Side-chain replacements in an antibody Fv against a cyanobacterial nucleotidyl transferase domain protein

The target is a polymerase nucleotidyl transferase domain-containing protein from Cyanophyceae, and the sequence here may be just one domain of it. The site centers on a strand, the arginine-bearing loop that follows it and the start of a helix.

Target sequence: MTSTSPRTEQVLSTLRLHRGDWQKRFHVVDIGIFGSVARGDARPDSDVDVWVRLEPLTPYALVHLKQELETLLSTAVDLVRLRERMNPSLKQRILDEGLRP

Starting Fv: VH: QVQLVQSGAEVKKPGASVKVSCKASGYTFTKHTIEWVRQAPRQGLEWMGEISGGDGNTRLNQKFKDRVTMTRDTSTSTVYMELSSLRSEDTAVYYCARLGYIIGIDYWGQGTLVTVSS VL: DIVMTQTPLSLSVTPGQPASISCRSSQSLLTSGGSDELYWYLHKPGQPPQLLIYEVLSRFSGVPDRFSGSGSGTDFTLKISRVEAEDVGVYYCMQDLQLPLTFGGGTKVEIK

Predicted structure:
């Protein structure tokens, strides 16, 4: 069993609490984290890397989701849309490091 | 703000090579792919290929596969496109453009005119 | 390769009047995720191409609401509800479903 850092679990718990609302409001079908917070080696002030799949993508959905995430997490959020046509290195990092709530 | 700044115009003779640079700023270079697109005089836009800023892997249009090389330098956030064995039909404006986090190509460089003449 | 066909090749429009540009793809651009990978770009004289519309319907940041997109599958339309002088240039559709990325032949919009 690998332990999850307190910050990692805090972030995952926040996503877990709100994902149903985001599904209804922004069409979020999948969401998670990657990067240093997912690996458990983030500094307290590190940005949170969030990946999301939206179906369909509607105007302003990602702007509003990013703003809500930043408010809920009290830190900057780097929001990335997971899709077929994207940077291969970034996609692989999400696949390798990604955590779902 | 996202910016892609390209190297200046070039004049080349047939048979030579040209290397165009594209310096990126305003975003995390290693998380994005850079596309290369050209436009010959009085013609439409033609995709040449792409390079990942992260690992440097490329995918090239088969039309150019034997003549184009793309590289990047993460320390300077710069990509390069080199086209060899130039011909007069390679006279074009060459654009770099970014594949976005969210959508396809979102920002373009200013373009680099390459003229191939005797 | 997916062939993109634009019509008309050019439009001469009285200021304030609407314009409509058609784009057809040789195969469906619909992904399994329910979005069509169809984009519209404007190439103004002396400027790099700029993104107007992504995924058929969505305006990119800073694009005026007089621009709208519609369509699905293989048939797509860009409309400008009231053409202004700043809208002159060449409009391109592009598909981003598969490589190679391919563009329509362009539609030149002029003010008469």
């Amino acid at each position: 069993m690998t332990s999850t850092s307190p910050r990692t679990e805090q972030v995952l718990s926040t996503l877990r609490l709100h994902r149903g609302d985001w599904q209804k409001r922004f069409h979020v079908v999948d969401i998670g984290i990657f990067g240093s917070v997912a690996r458990g080696d983030a500094r307290p002030d590190s940005d949170v890397d969030v990946w999301v799949r939206l179906e369909p993508l509607t105007p302003y959905a990602l702007v509003h989701l990013k703003q809500e995430l930043e408010t809920l997490l009290s830190t900057a959020v780097d929001l990335v849309r997971l899709r077929e046509r994207m940077n291969p290195s970034l996609k692989q990092r999400i696949l390798d490091e990604g955590l779902r709530p | 703000q996202v910016q892609l700044v390209q190297s200046g115009a070039e004049v080349k003779k047939p048979g030579a090579s040209v290397k165009v640079s594209c310096k990126a700023s305003g975003y995390t270079f290693t998380k994005h792919t850079i596309e290369w697109v050209r436009q010959a005089p009085r013609q439409g836009l033609e995709w040449m290929g792409e390079i990942s800023g992260g690992d440097g892997n490329t995918r090239l249009n088969q039309k150019f596969k034997d003549r184009v090389t793309m590289t990047r330098d993460t320390s300077t956030s710069t990509v390069y496109m080199e086209l060899s064995s130039l011909r007069s039909e390679d006279t074009a404006v060459y654009y770099c453009a970014r594949l976005g986090y969210i959508i396809g190509i979102d920002y373009w460089g200013q373009g680099t005119l390459v003229t191939v003449s005797s | 390769d997916i062939v993109m066909t634009q019509t008309p090749l050019s439009l001469s429009v009285t200021p304030g009047q609407p314009a409509s540009i058609s784009c057809r793809s040789s195969q469906s651009l619909l992904t399994s995720g329910g979005s069509d990978e169809l984009y519209w770009y404007l190439h103004k004289p002396g400027q790099p191409p700029q993104l107007l519309i992504y995924e058929v319907l969505s305006r990119f940041s800073g694009v005026p609401d007089r621009f709208s997109g519609s369509g699905s599958g293989t048939d797509f339309t860009l409309k400008i509800s009231r053409v202004e002088a700043e809208d002159v240039g060449v409009y391109y559709c592009m598909q981003d479903l598969q490589l190679p990325l391919t563009f329509g032949g362009g539609t030149k919009v002029e003010i008469k």

Antibody residues carry H: for the heavy chain or L: for the light chain, and target residues have no prefix. Numbering runs sequentially along each chain. All structures here are computed, and every verdict on binding comes from a prediction about the interface, not from a measurement.

At the start, CDR-H3 lies along the target from D78 to M86, H:K31 forms salt bridges with D49 and D78, and CDR-H2 meets N87 and S89. The target's R85 pairs with H:E35, H:E50 and L:D96. Each round is made on the best design so far, which I call the working design.

1. H:S52->D changes a CDR-H2 serine that hydrogen bonds to N87 and S89. Relative to the starting design, it is predicted to be highly beneficial for binding. The aspartate keeps both bonds, adds one to the S89 backbone and rests against that residue, as H:D55 now does too. S89 lies in the first turn of a helix, where exposed backbone NH groups probably suit a carboxylate better than a hydroxyl. The replacement is carried forward.

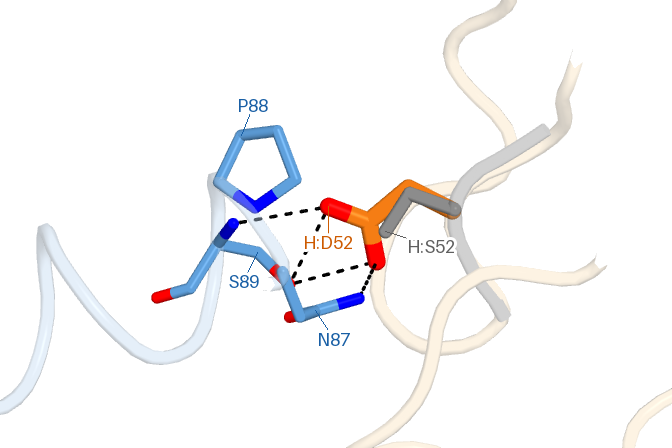
H:S52->D beside N87, P88 and S89, with the old side chain in gray, the new one in orange and target residues in blue. Here and below, any dashes link polar atoms that lie close in one sampled model; some don't hold up in repeat predictions, and the text doesn't count them.

2. H:L99->Y replaces a CDR-H3 leucine that lies against R85 and M86. Benchmarked against the working design, the variant ranks far lower for predicted binding. Tyrosine keeps those contacts and adds hydrogen bonds to R83 and the R85 backbone, but the backbone bonds from H:G100 to R83 and from H:H32 to N87 disappear. My reading is that the larger ring fits only by displacing its neighbors. Leucine stays.

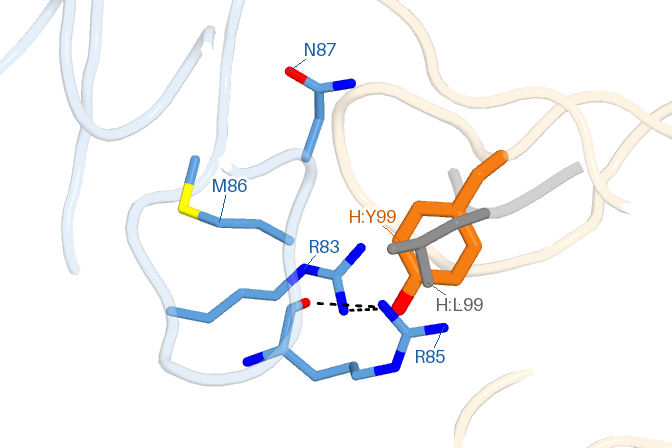
H:L99->Y with the target's R83, R85, M86 and N87.

3. H:D55->Y alters a CDR-H2 aspartate that leans on S89. I'd call it a predicted loser for binding, so it is dropped. The tyrosine still touches S89 and bonds to it through its own backbone, while H:K31 ends up near the like-charged R93. Losing a negative charge near this basic part of the target may be the cost, though the contacts don't settle it.

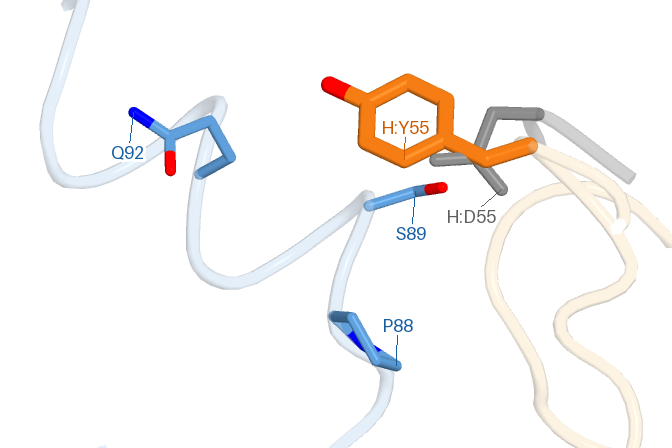
H:D55->Y near P88, S89 and Q92.

4. H:I102->T comes with L:G33->S. The CDR-H3 isoleucine touches L62 and has a backbone hydrogen bond to R81, and the CDR-L1 glycine only grazes the target's E55. Next to the working design, this variant is predicted to bind about equally well. Threonine keeps both interactions and adds contact with R81, and the serine settles against E55. Both changes may be tolerated, or their effects may cancel. Neither is kept.

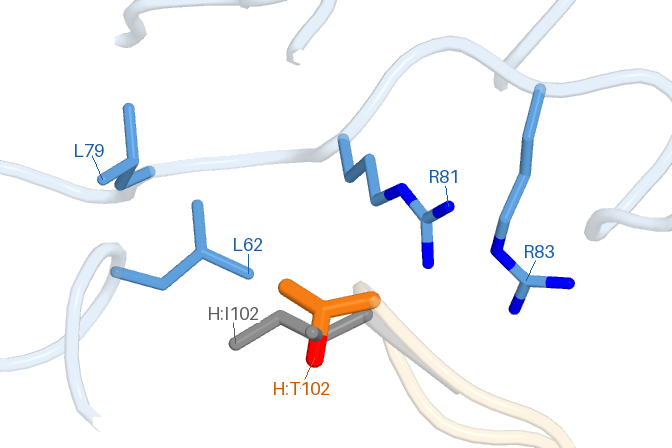
H:I102->T among L62, L79, R81 and R83.

5. H:H32->Y is paired with H:D52->L. The CDR-H1 histidine bonds to N87 through its backbone, and the aspartate hydrogen bonds to N87 and S89. Relative to the working design, the pair is expected to be detrimental to binding. The pose shifts, leaving the tyrosine just brushing D78 and the leucine against N87, S89 and L90 with no hydrogen bonds. Losing that polar network is a plausible cause, but this round can't separate the two replacements. Both are discarded.

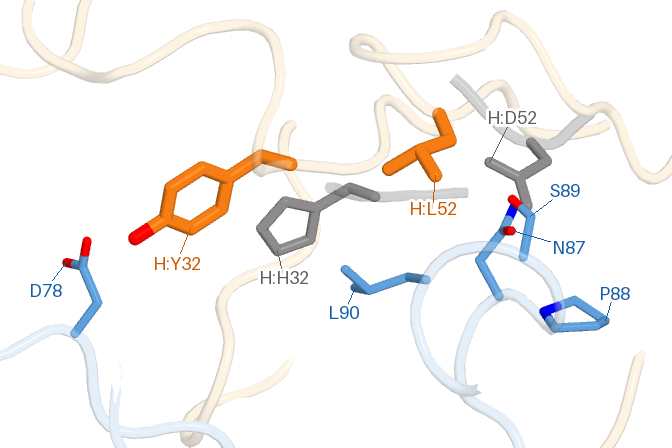
H:D52->L and H:H32->Y with D78, N87, P88, S89 and L90.

6. H:T33->A and H:Y101->N go in together. The CDR-H1 threonine hydrogen bonds to N87, while the CDR-H3 tyrosine covers V80 and L90 and bonds to R83 through its backbone. Benchmarked against the working design, the variant ranks higher for predicted binding. Alanine hardly reaches N87, but the H:K31 backbone picks up a bond there. Asparagine keeps the V80 and R83 interactions and adds a backbone-to-backbone bond with R81. Smaller side chains may let the loops seat more closely, although neither can take the credit alone. Both are carried forward.

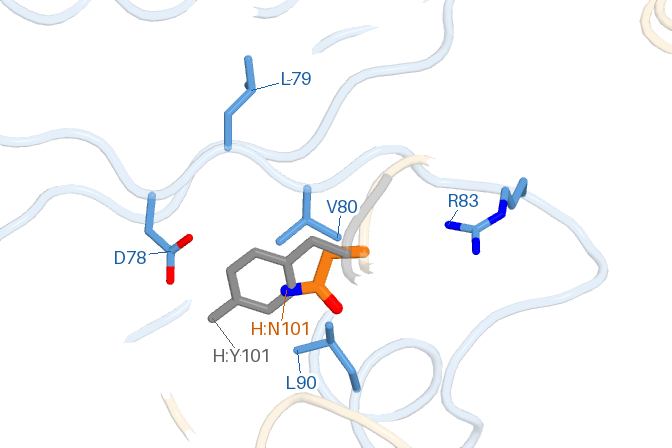
H:Y101->N alongside D78, L79, V80, R83 and L90.

7. L:L101->F enlarges a CDR-L3 leucine that has only marginal contact with R85. I'd call this a heavy loser for predicted binding. The phenylalanine finds no stable contact with the target, the salt bridge from H:E35 to R85 goes, and H:K31 loses N87 and L90. This position usually sits where the two variable domains meet, so extra bulk may distort the pocket around R85. The leucine is retained.

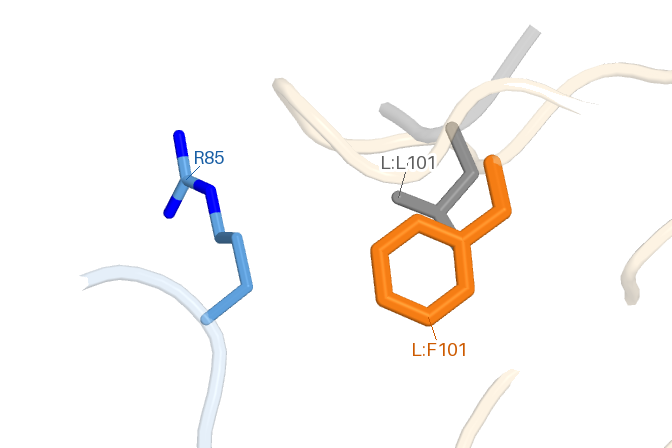
L:L101->F and the target's R85.

8. H:H32->Y is now tried alone, at a histidine that in the current working design only skims N87. Next to that design, the variant is predicted to bind worse. The tyrosine's backbone bonds to N87, but H:N101 loses its backbone bond to R83, and contact with L90 passes from H:K31 to H:N101. The ring seems to rearrange its neighbors while making no side-chain contact of its own. Histidine stays.

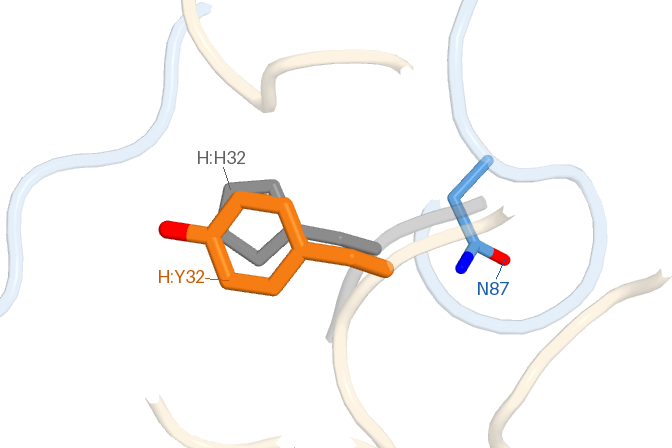
H:H32->Y next to N87.

9. H:I102->L swaps in an isomer where isoleucine touches L62 and R81 and bonds to R81 through its backbone. Relative to the working design, the change is expected to benefit binding. Leucine keeps the backbone bond and the L62 contact, and trades side-chain contact with R81 for L79 and V80. H:N101 gains L90 but loses its bond to R83. Leucine branches one carbon farther out than isoleucine or threonine, which probably helps it reach into this hydrophobic patch. It joins the working design.

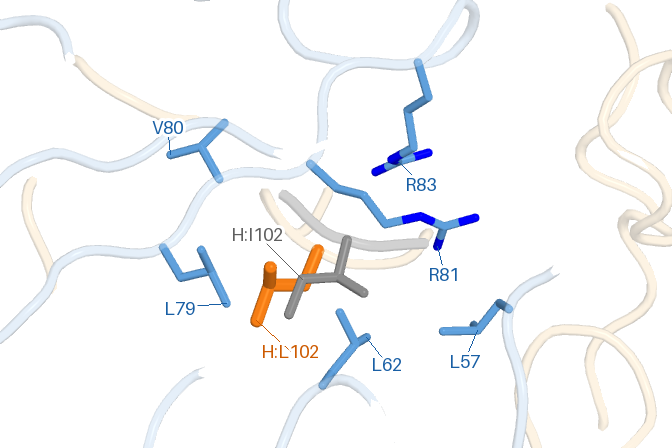
H:I102->L among L57, L62, L79, V80, R81 and R83.

10. H:L99->D puts an acid in place of the leucine lying against R85 and M86. Benchmarked against the working design, it ranks lower for predicted binding and is set aside. The aspartate forms a salt bridge with R85, but H:E35 loses its own, and the nonpolar contacts with R85 and M86 are gone. With three acids already around R85, a fourth apparently just competes.

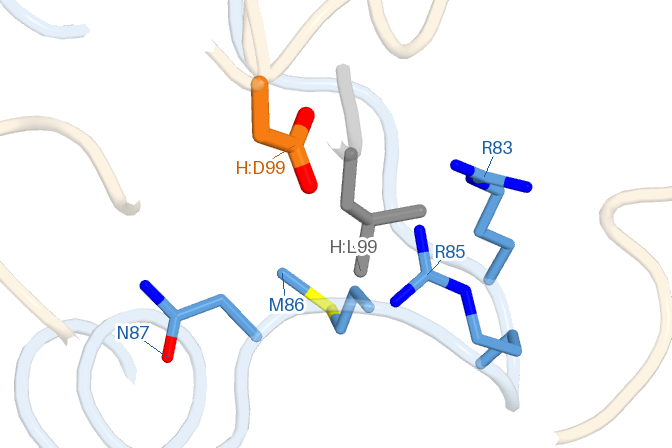
H:L99->D beside R83, R85, M86 and N87.

11. H:L99->Y is combined with H:L102->I. The first leucine contacts R85 and M86, and the second L62, L79 and V80. I'd call the combination a big predicted loser for binding. Tyrosine hydrogen bonds to R83 and R85, but the H:E35 salt bridge is lost, and isoleucine gives up L79 and V80. Rounds 2 and 9 suggest that both replacements contribute, so both leucines remain.

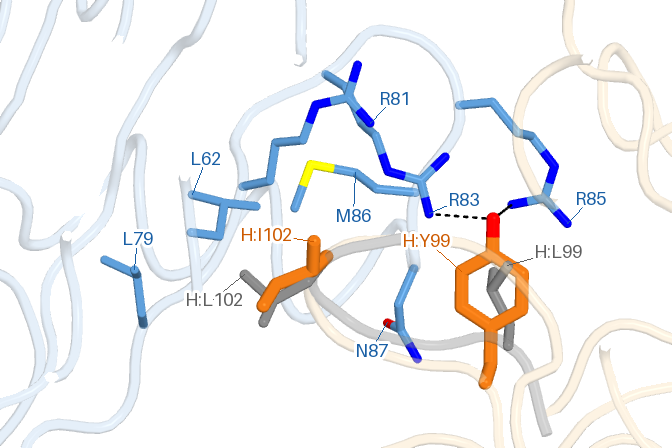
H:L102->I and H:L99->Y with L62, L79, R81, R83, R85 and M86.

12. H:R59->F and L:D96->Q remove two charges near R85. The CDR-H2 arginine sits close to it despite their like charges, and the CDR-L3 aspartate lies against it in a salt bridge. Next to the working design, the variant is predicted to bind far worse. Phenylalanine scarcely reaches P88, and glutamine holds R85 only through a backbone bond. I suspect the lost salt bridge, though the two effects aren't isolated. Neither replacement is kept.

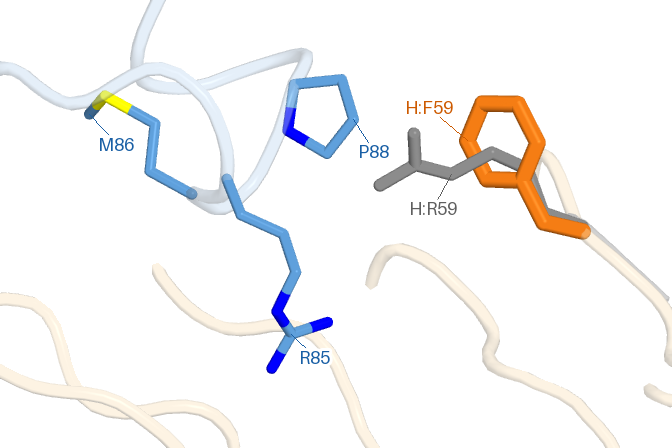
H:R59->F near R85, M86 and P88.

13. L:D96->Y changes only that salt-bridging partner of R85. Relative to the working design, it is predicted to be severely detrimental to binding. No reliable pose emerges, so there are no new contacts to interpret. Together with round 12, this suggests that R85 needs a compact acid here, and the aspartate stays.

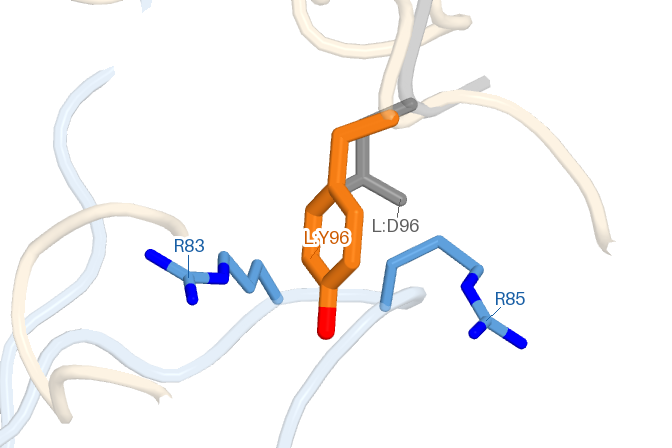
L:D96->Y with R83 and R85.

14. H:D52->T replaces the aspartate that bonds to N87 and to both the side chain and backbone of S89. Benchmarked against the working design, the variant ranks lower for modelled binding and is dropped. Threonine makes none of those bonds and simply rests on P88, while H:G100 loses its backbone bond to R83. As with serine, a hydroxyl seems a poor substitute for the carboxylate at the start of this helix.

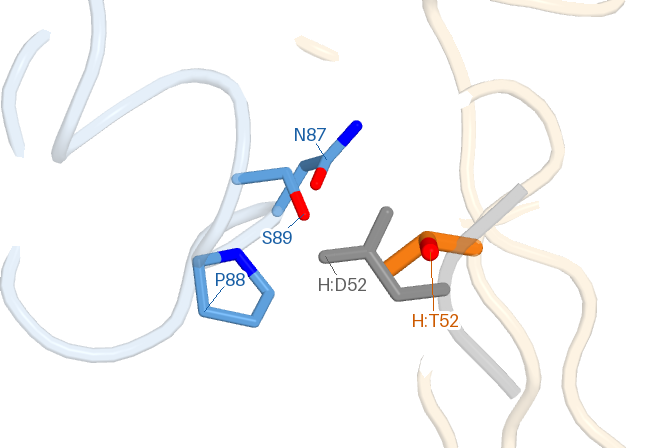
H:D52->T beside N87, P88 and S89.

15. H:T30->Y enlarges a CDR-H1 threonine in faint contact with N87 and S89. I'd call it neutral for predicted binding. The ring reaches R93, while H:N101 loses touch with L90. The gain and loss may offset each other, or a contact at the rim may simply matter little. The working design keeps threonine.

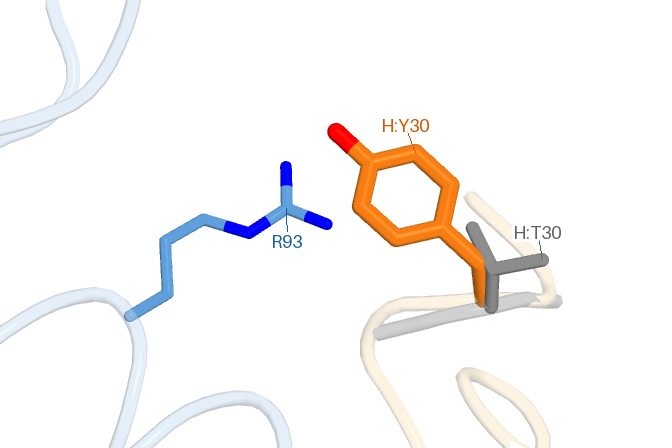
H:T30->Y and the target's R93.

16. H:R59->S shortens the arginine that sits near the like-charged R85. Next to the working design, the variant is expected to bind about as well, and it is not adopted. Serine makes no consistent target contact, and elsewhere L:L57 meets P59. Any repulsion between the arginines appears to cost little. That also points toward L:D96->Q as the problem in round 12, although phenylalanine at H:59 is never tested alone.

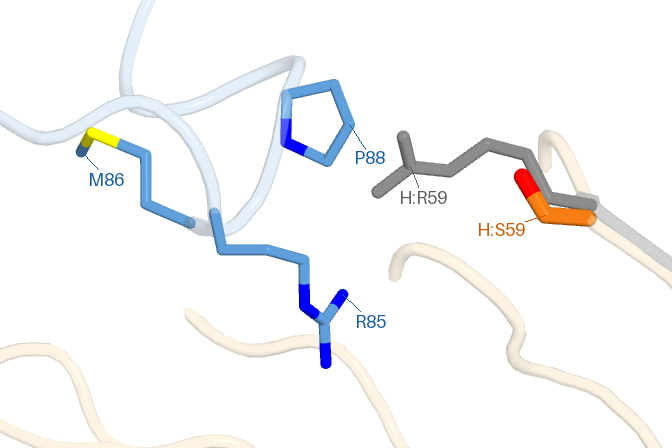
H:R59->S near R85, M86 and P88.

The best design overall is the one from round 9, carrying H:T33->A, H:S52->D, H:Y101->N and H:I102->L. It ranks far above the start for predicted binding, and its interface is modelled with confidence.

Final Fv: VH: QVQLVQSGAEVKKPGASVKVSCKASGYTFTKHAIEWVRQAPRQGLEWMGEIDGGDGNTRLNQKFKDRVTMTRDTSTSTVYMELSSLRSEDTAVYYCARLGNLIGIDYWGQGTLVTVSS VL: DIVMTQTPLSLSVTPGQPASISCRSSQSLLTSGGSDELYWYLHKPGQPPQLLIYEVLSRFSGVPDRFSGSGSGTDFTLKISRVEAEDVGVYYCMQDLQLPLTFGGGTKVEIK

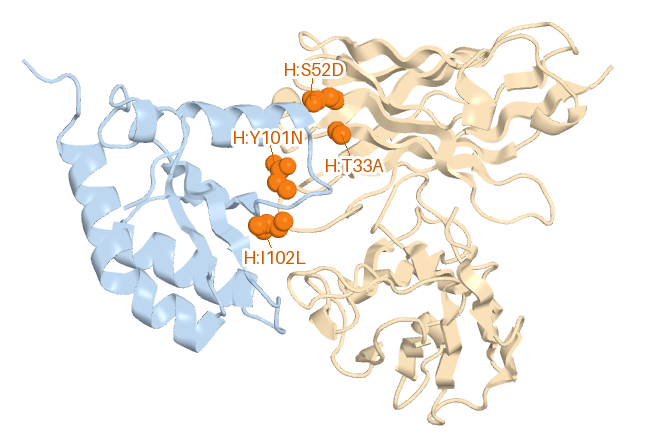
The whole final complex, with the target in pale blue, the Fv in pale orange and the side chains that differ from the start as orange spheres.

So what does this target want from a binder? The predictions favor an acidic pocket for R85, built from H:E35, H:E50 and L:D96, with a medium-sized hydrophobic residue, H:L99, against R85 and M86. At N87 and S89 they prefer aspartate at H:52 to serine or threonine, with H:D55 kept nearby.

Along the strand, they favor a CDR-H3 that bonds to R81 and R83 through its backbone and sets H:L102 onto L62, L79 and V80. The smaller H:A33 and H:N101 are favored as a pair. The final model also has H:K31 bridging D49 and D78, L:E55 pairing with R81, and light-chain contacts at L57 and Y60, though no round tests these directly.

The predictions argue against aromatic replacements at H:32, H:55, H:99, L:96 and L:101, against giving up the acid at L:96, and against adding another at H:99. H:30 and H:59 look more tolerant, with no gain from what is tried there. Several lower-ranked variants add hydrogen bonds or salt bridges while breaking existing ones, so weigh each new contact against what its neighbors lose.